Mutations in a nanobody designed against an Aliivibrio STAS domain-containing protein

The target is a STAS domain-containing protein from Aliivibrio, with the sequence MPVMDLCEAKADEIQFNGALDRETVPNIWNKLTKWKPNTTQVKVDLAHVNRIDSAGLVLLLHLIEHAKSKNCHIMLTFVPNQLITLIELSNVESLFADHLNNAKVE

The starting nanobody, numbered sequentially along its chain, is QVQLQESGGGLVQAGGSLRLSCAASGTIIRIPLGGWYRQAPGKEREFVATISSSGFPYYADSVKGRFTISRDNAKNTVYLQMNSLKPEDTAVYYCAVLTDSGILERYWGQGTQVTVSS

Predicted complex (target, then binder):
């Protein structure tokens, strides 16, 4: 299978699969700029992400902003420890704070 | 191990421009993330901009369209071009970088004062 299934974006859910890194982010972001939510809240499922770097971190910030411009709130679910570490070390906890509240129920 | 040298701050009139530089030196293999933060008197430090190793930037709403973050990987340097400056931009600006040698480590600069006069 080609890598085109790294991101499955539905109107009410986005699922990432595999890597969110400098190699995959450009194609994923190009796809996501065309995504349009139809709800006021969308879950982003990270359960199948096996690698994330600083490009992936910045992608998620842009996704949160893109959804907000469409009156849609992103909630990250199944957040890998690697992403938590990146958020903390990058001093961007406040940018993610309202997007992780429901991670506990997952 | 890693030292950050910030430069480019100073006094400028409203509407003016400044370019901040943050040169990293020492034992550096990679810098996956660079960023700028600022702290005005009596306020908490706030995020300004960040840029990934591939050059993918993200900006705070308050500076979007006026500030541009960039990097030169060959020089291990992160830049902040600040245009259309406002008195509200007056702050100490801090560079931060994340280095990766197999272990992620965070480093901060000492800060550089930016003062925008009306």

All structures and binding changes are computational predictions, and none has been checked by experiment.

Round 1 mutates the starting nanobody, which is the first template, or best design so far. When phenylalanine in place of Leu33, tyrosine in place of Ser52, lysine in place of Tyr58 and asparagine in place of Arg106 are introduced, predicted binding declines sharply. No reliable complex emerges. In the template, CDR1 Leu33 and CDR2 Ser52 lie against target Ser54, where rings may be too bulky.

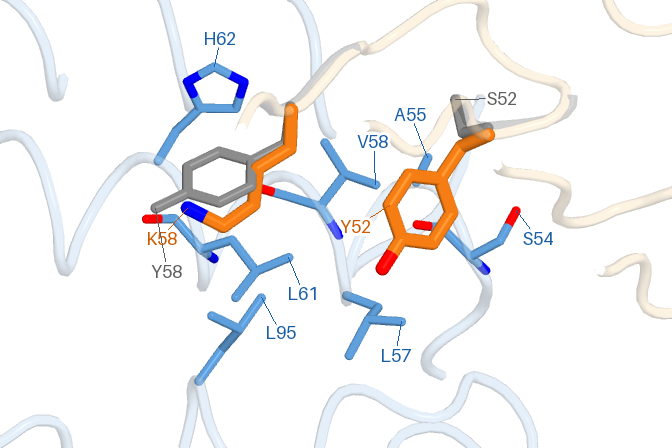
Lysine in place of Tyr58 and tyrosine in place of Ser52, overlaid on the template near target Ser54 and His62, with old side chains gray, new ones orange and target residues blue. Throughout, dashed lines are the polar contacts of just the one model drawn; the text follows the consensus of the predictions, so the two can differ.

In round 2, proline in place of Leu33 with phenylalanine in place of Tyr58 amounts to a large downgrade in predicted binding. The variant finds no dependable position. Leu33 originally touches target Ser54 and Ser90, while CDR2 Tyr58 rests on target Leu61, His62, Glu65 and Leu95. Either mutation, or their combination, could be responsible.

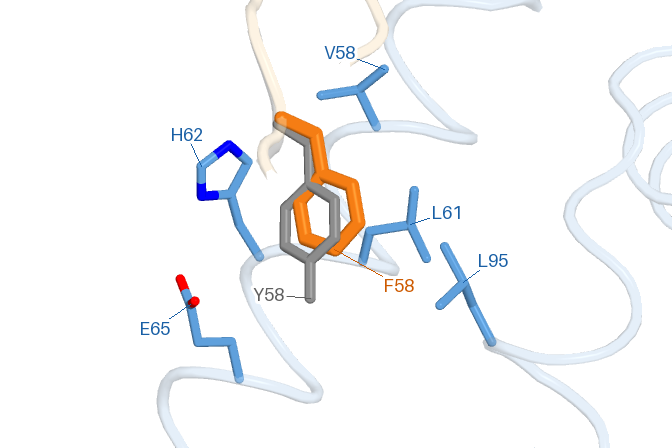
Phenylalanine in place of Tyr58, overlaid on the template near target Leu61, His62 and Glu65.

Round 3 grafts on isoleucine in place of Ser53 and leucine in place of Tyr58, greatly loosening the modelled grip. The binding geometry becomes uncertain. CDR2 Ser53 only grazes target Arg22 and Ser54, a polar setting that may suit isoleucine poorly, and leucine gives up the ring at 58.

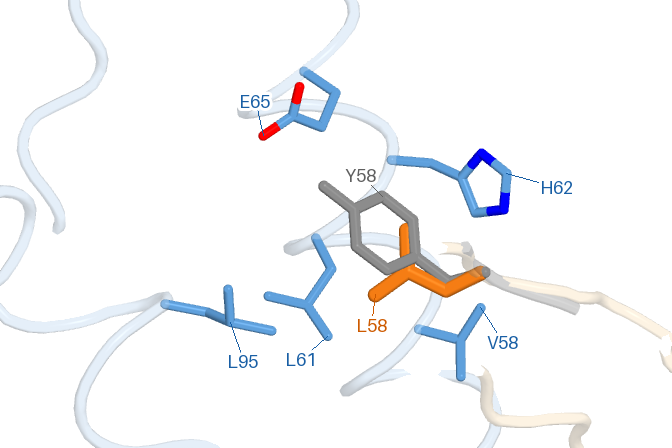
Leucine in place of Tyr58, beside target Leu61, Glu65 and Leu95.

Applied in round 4, tyrosine in place of Thr50, tryptophan in place of Ser52, glutamine in place of Phe56 and tyrosine in place of Leu104 strongly disfavor predicted binding. No credible complex results. CDR2 Phe56 normally covers target Val25, Trp29, Val58, Leu59 and His62, a largely hydrophobic patch that glutamine probably matches badly. The three added rings may also cause crowding.

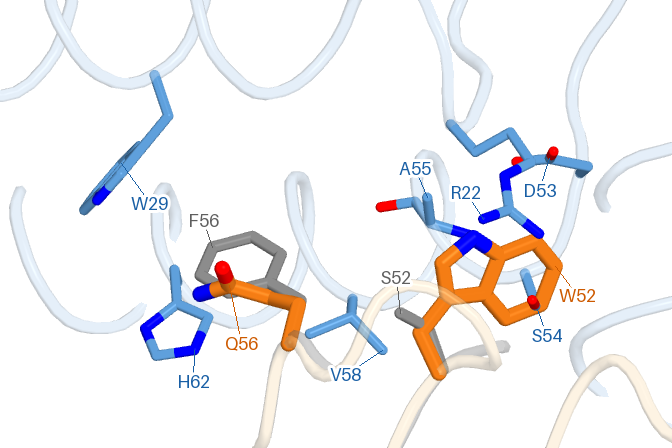
Glutamine in place of Phe56 and tryptophan in place of Ser52, overlaid on the template near target Trp29, Ser54 and Val58.

When round 5 introduces threonine in place of Leu33 and proline in place of Arg106, computed binding falls steeply. The nanobody cannot be placed reliably. CDR3 Arg106 hydrogen-bonds to target Asn91 and the backbone of target Glu88. Proline can donate neither bond, a plausible cost, although threonine may also contribute.

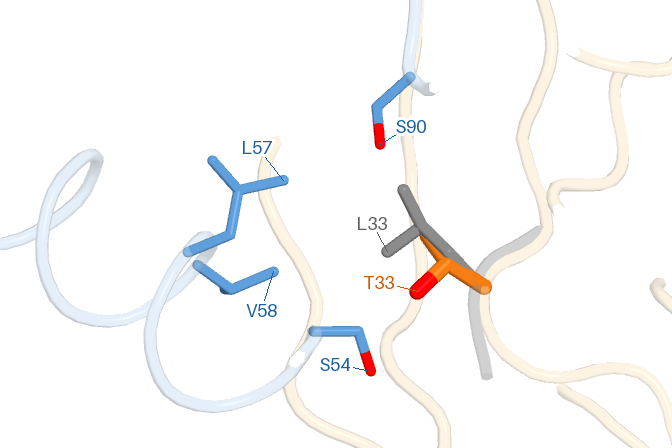
Threonine in place of Leu33, overlaid on the template near target Ser54 and Ser90.

Round 6, with glutamate in place of Ser53, tryptophan in place of Phe56, lysine in place of Pro57 and leucine in place of Tyr58, is about neutral for predicted binding. The nanobody shifts, and Glu53 forms a salt bridge with target Arg22. Trp56 reaches target Leu61 but leaves Val25, Trp29 and Leu59. Position 57 loses its backbone hydrogen bond to target His62, and Leu58 keeps only target Glu65 and Leu95. Gains and losses appear to cancel, and the template stays.

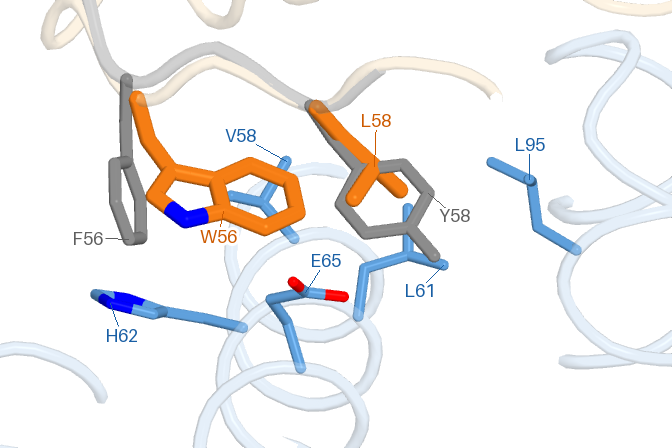
Tryptophan in place of Phe56 and leucine in place of Tyr58 near target Val58, Leu61 and His62, with the template overlaid on the new pose.

Grafting on serine in place of Pro57 and glutamate in place of Tyr58 in round 7 weakens the predicted hold severely. No convincing arrangement is found. Proline may stiffen the backbone that bonds to target His62, and glutamate would put a negative charge near target Glu65.

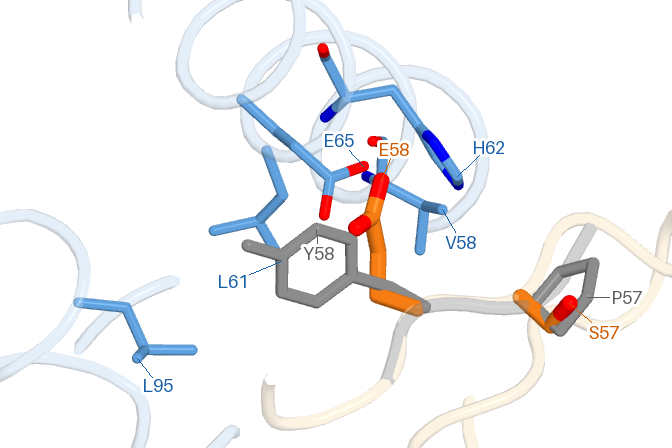
Glutamate in place of Tyr58 and serine in place of Pro57, overlaid on the template near target His62 and Glu65.

In round 8, glutamate in place of Leu33, proline in place of the nanobody's Ser54, methionine in place of Tyr58 and tyrosine in place of Leu98 heavily disfavor modelled binding. The complex is too uncertain to interpret. Three of these positions make close contacts in the template, including CDR3 Leu98 with target Leu89, so no single cause stands out.

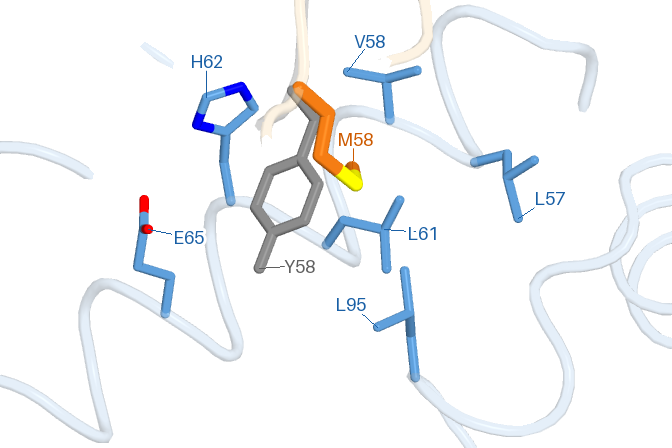
Methionine in place of Tyr58, overlaid on the template near target Leu61, His62 and Leu95.

When aspartate in place of Ser53 and proline in place of Leu104 enter in round 9, predicted binding improves. The nanobody's Asp53 turns a glancing contact into a salt bridge with target Arg22, while CDR3 Pro104 touches target Leu89 as leucine did. The charge pair is the likelier explanation, though it is not tested alone. Both mutations join the template.

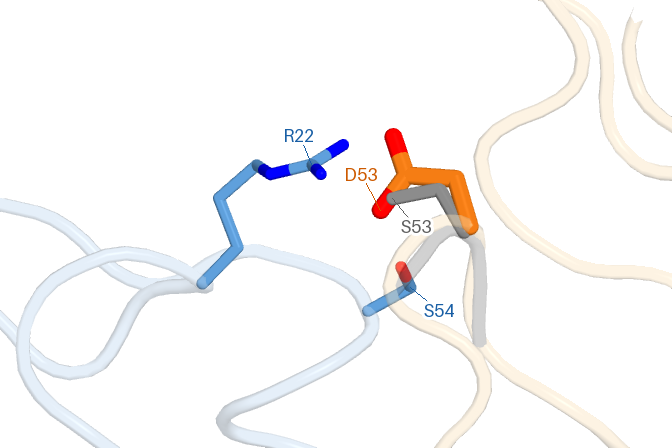
Aspartate in place of Ser53, beside target Arg22 and Ser54.

Round 10's valine in place of Ile29 and phenylalanine in place of Tyr58 are an upgrade to computed binding. Neither residue at CDR1 position 29 holds a lasting contact, and both rings at 58 meet target Leu61, His62 and Glu65, so the contacts do not explain the gain. Both mutations are kept. Phe58 also appeared in round 2, so its effect probably depends on the accompanying residues.

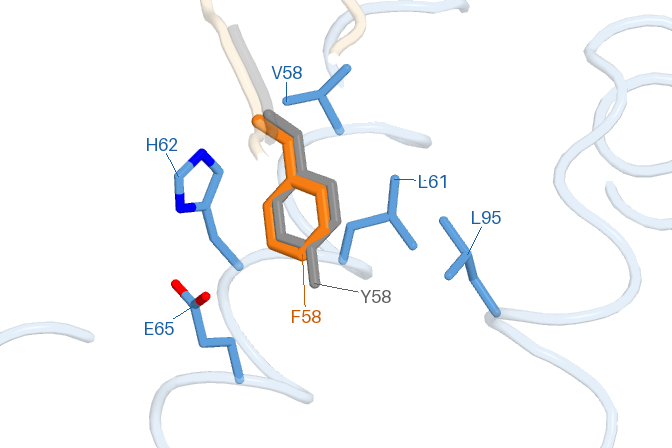
Phenylalanine in place of Tyr58, beside target Leu61, His62 and Glu65.

Round 11 grafts on serine in place of Phe58 and tyrosine in place of Arg106, and the predicted grip loosens drastically. No trustworthy pose remains. Serine is probably too small to cover target Leu61 and His62, and tyrosine may not reproduce arginine's bonds to target Glu88 and Asn91.

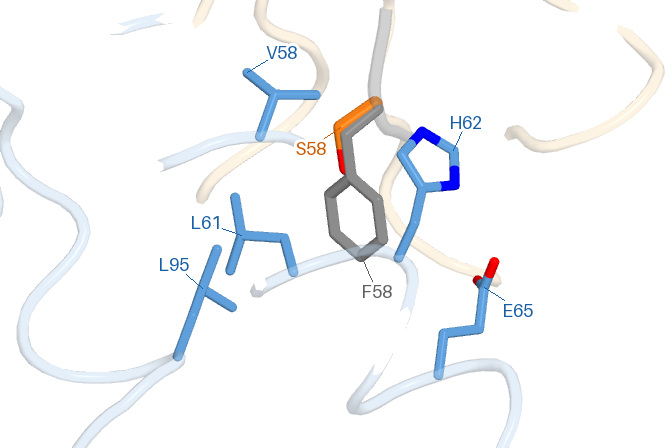
Serine in place of Phe58, overlaid on the template near target Leu61 and His62.

Applied in round 12, aspartate in place of Pro32, proline in place of Leu33, threonine in place of Ser52 and lysine in place of Ile103 favor predicted binding. Asp32 hydrogen-bonds to target Ser54, as the proline backbone did, despite lying near the like charge of target Asp53. Pro33 keeps target Ser54 but loses Ser90, and Thr52 trades target Ala55 for Val58, which may suit its added methyl group. Position 103 still has no stable contact, while framework Asp61 gains a salt bridge to target Lys68. The credit cannot be divided, and all four mutations are carried forward.

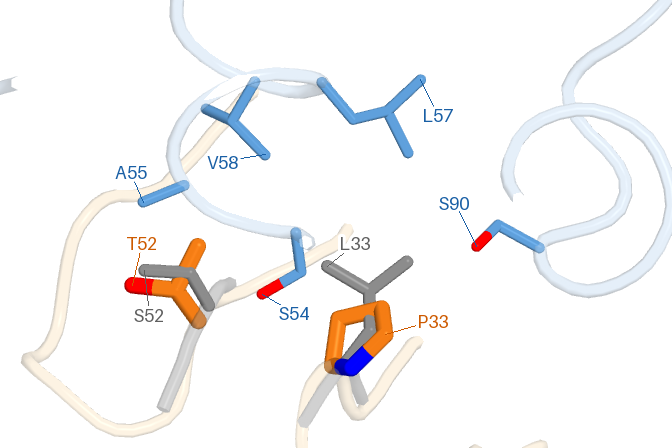
Proline in place of Leu33 and threonine in place of Ser52, beside target Ser54 and Val58.

When round 13 restores leucine in place of Pro33 and leucine in place of Pro104, modelled binding holds about steady. The leucines touch target Ser54 and Leu89 respectively, as the prolines do. Binder Asp32 no longer sits close to target Asp53, and Thr52 loses target Ser54. Both positions seem to accept either residue in this setting, and the template keeps its prolines.

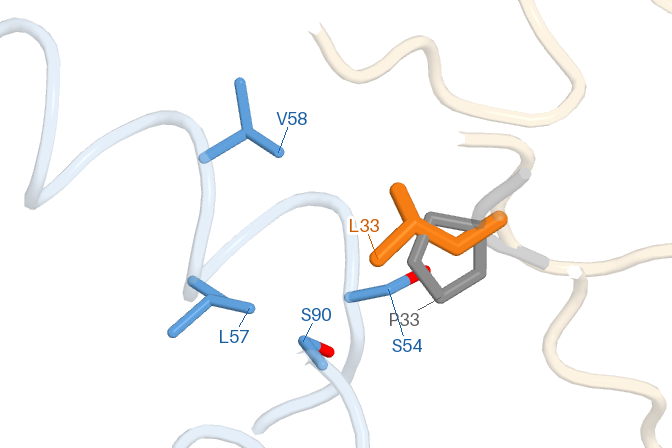
Leucine in place of Pro33, near target Ser54 and Ser90.

In round 14, alanine in place of the nanobody's Ser54 with tyrosine in place of Arg106 is a downgrade to predicted binding. Alanine gives up only a faint contact with target Arg22. Tyr106 rests on target Leu89 and Ser90 but loses both of arginine's hydrogen bonds, the more probable cost. Phe58 also loses its contact with target Leu95.

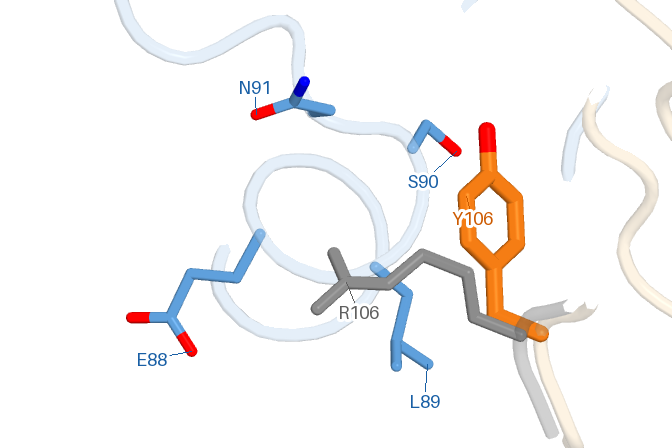
Tyrosine in place of Arg106, near target Glu88, Leu89, Ser90 and Asn91.

Grafting on glutamate in place of Arg30 and asparagine in place of Phe58 in round 15 greatly weakens the computed grip. The model settles on no clear arrangement. Glutamate should relieve the repulsion between CDR1 Arg30 and target Arg22, so suspicion falls on the small, polar asparagine, which replaces a ring lying against target Leu61 and Leu95.

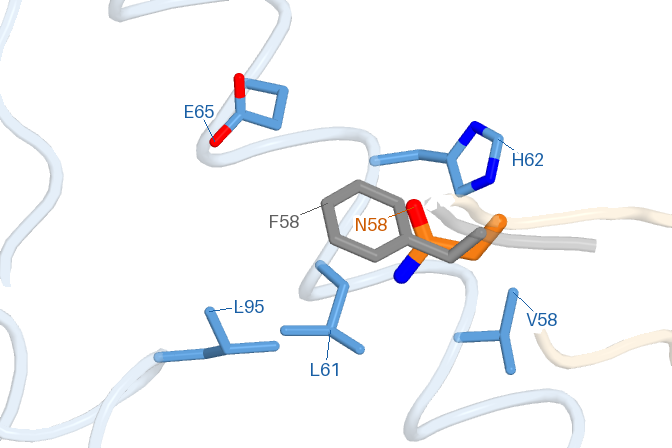
Asparagine in place of Phe58, overlaid on the template near target Leu61, His62 and Leu95.

Applied in round 16, alanine in place of Asp32 and glutamine in place of Arg106 disfavor predicted binding. Ala32 merely brushes target Ser54, without the hydrogen bond. Gln106 bonds to the backbone of target Leu89 but no longer to Glu88 or Asn91. Phe56 and Phe58 also lose target Leu59 and Leu95 respectively. Either mutation may account for the decline.

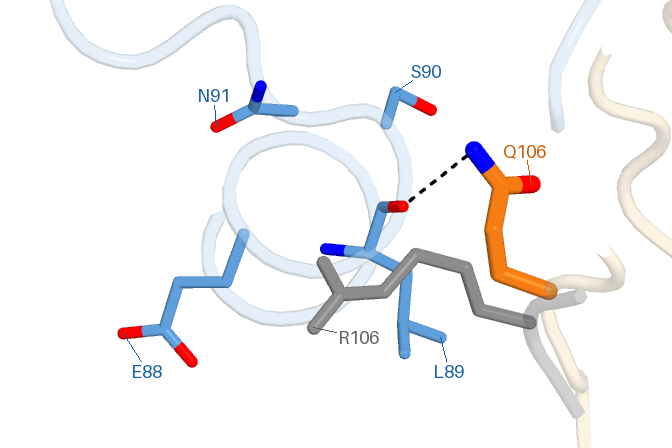
Glutamine in place of Arg106, near target Glu88, Leu89 and Asn91.

When round 17 introduces arginine in place of Thr52, tyrosine in place of the nanobody's Ser54, tyrosine in place of Pro57 and isoleucine in place of Pro104, predicted binding drops sharply. No reliable complex is obtained. Three larger side chains may crowd CDR2, particularly at 52, where threonine sits against target Ser54 and Val58.

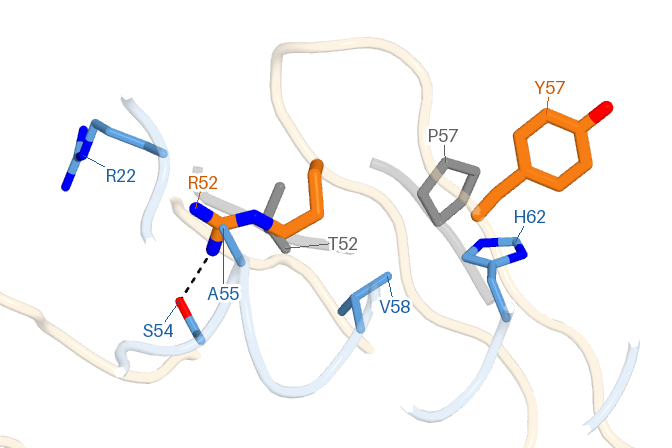
Arginine in place of Thr52 and tyrosine in place of Pro57, overlaid on the template near target Ser54, Val58 and His62.

The best design is the round 12 template, combining the mutations of rounds 9, 10 and 12. Its interface is modelled with confidence, and it is predicted to bind far better than the starting nanobody. Its sequence is QVQLQESGGGLVQAGGSLRLSCAASGTIVRIDPGGWYRQAPGKEREFVATITDSGFPFYADSVKGRFTISRDNAKNTVYLQMNSLKPEDTAVYYCAVLTDSGKPERYWGQGTQVTVSS

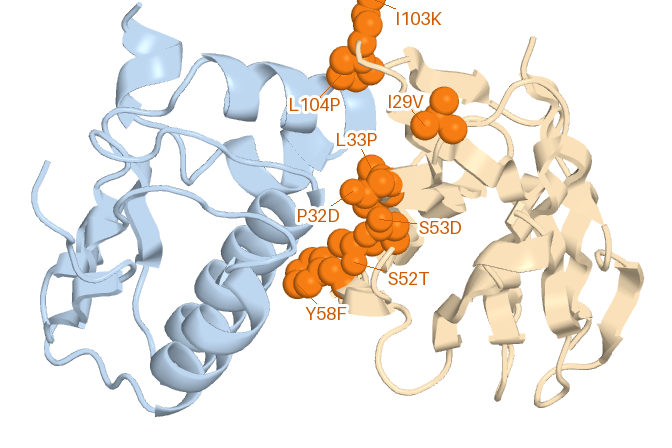
The final complex, with the target pale blue, the nanobody pale orange and side chains that differ from the start as orange spheres.

For this target, the predictions favor a hydrophobic CDR2 core, with Phe56 on the target patch around Val25, Trp29 and Val58, and Phe58 against target Leu61, His62 and Leu95. Between them, Pro57 bonds through its backbone to target His62. They also favor an acidic residue at 53 facing target Arg22, a compact one at 52, a hydrogen-bonding partner for target Ser54 at 32, and Arg106 reaching target Glu88 and Asn91. Leucine or proline serves at 33 and 104. The unmutated framework adds Tyr37 and Trp108 at target Asn91, Phe47 at target Val92 and Leu95, and salt bridges from Asp61 and Lys64 to target Lys68 and Glu65. The predictions argue against polar or charged replacements for the rings at 56 and 58, bulky residues at 52 and removal of Arg106. Because every round combines mutations, these preferences for individual positions remain inferences.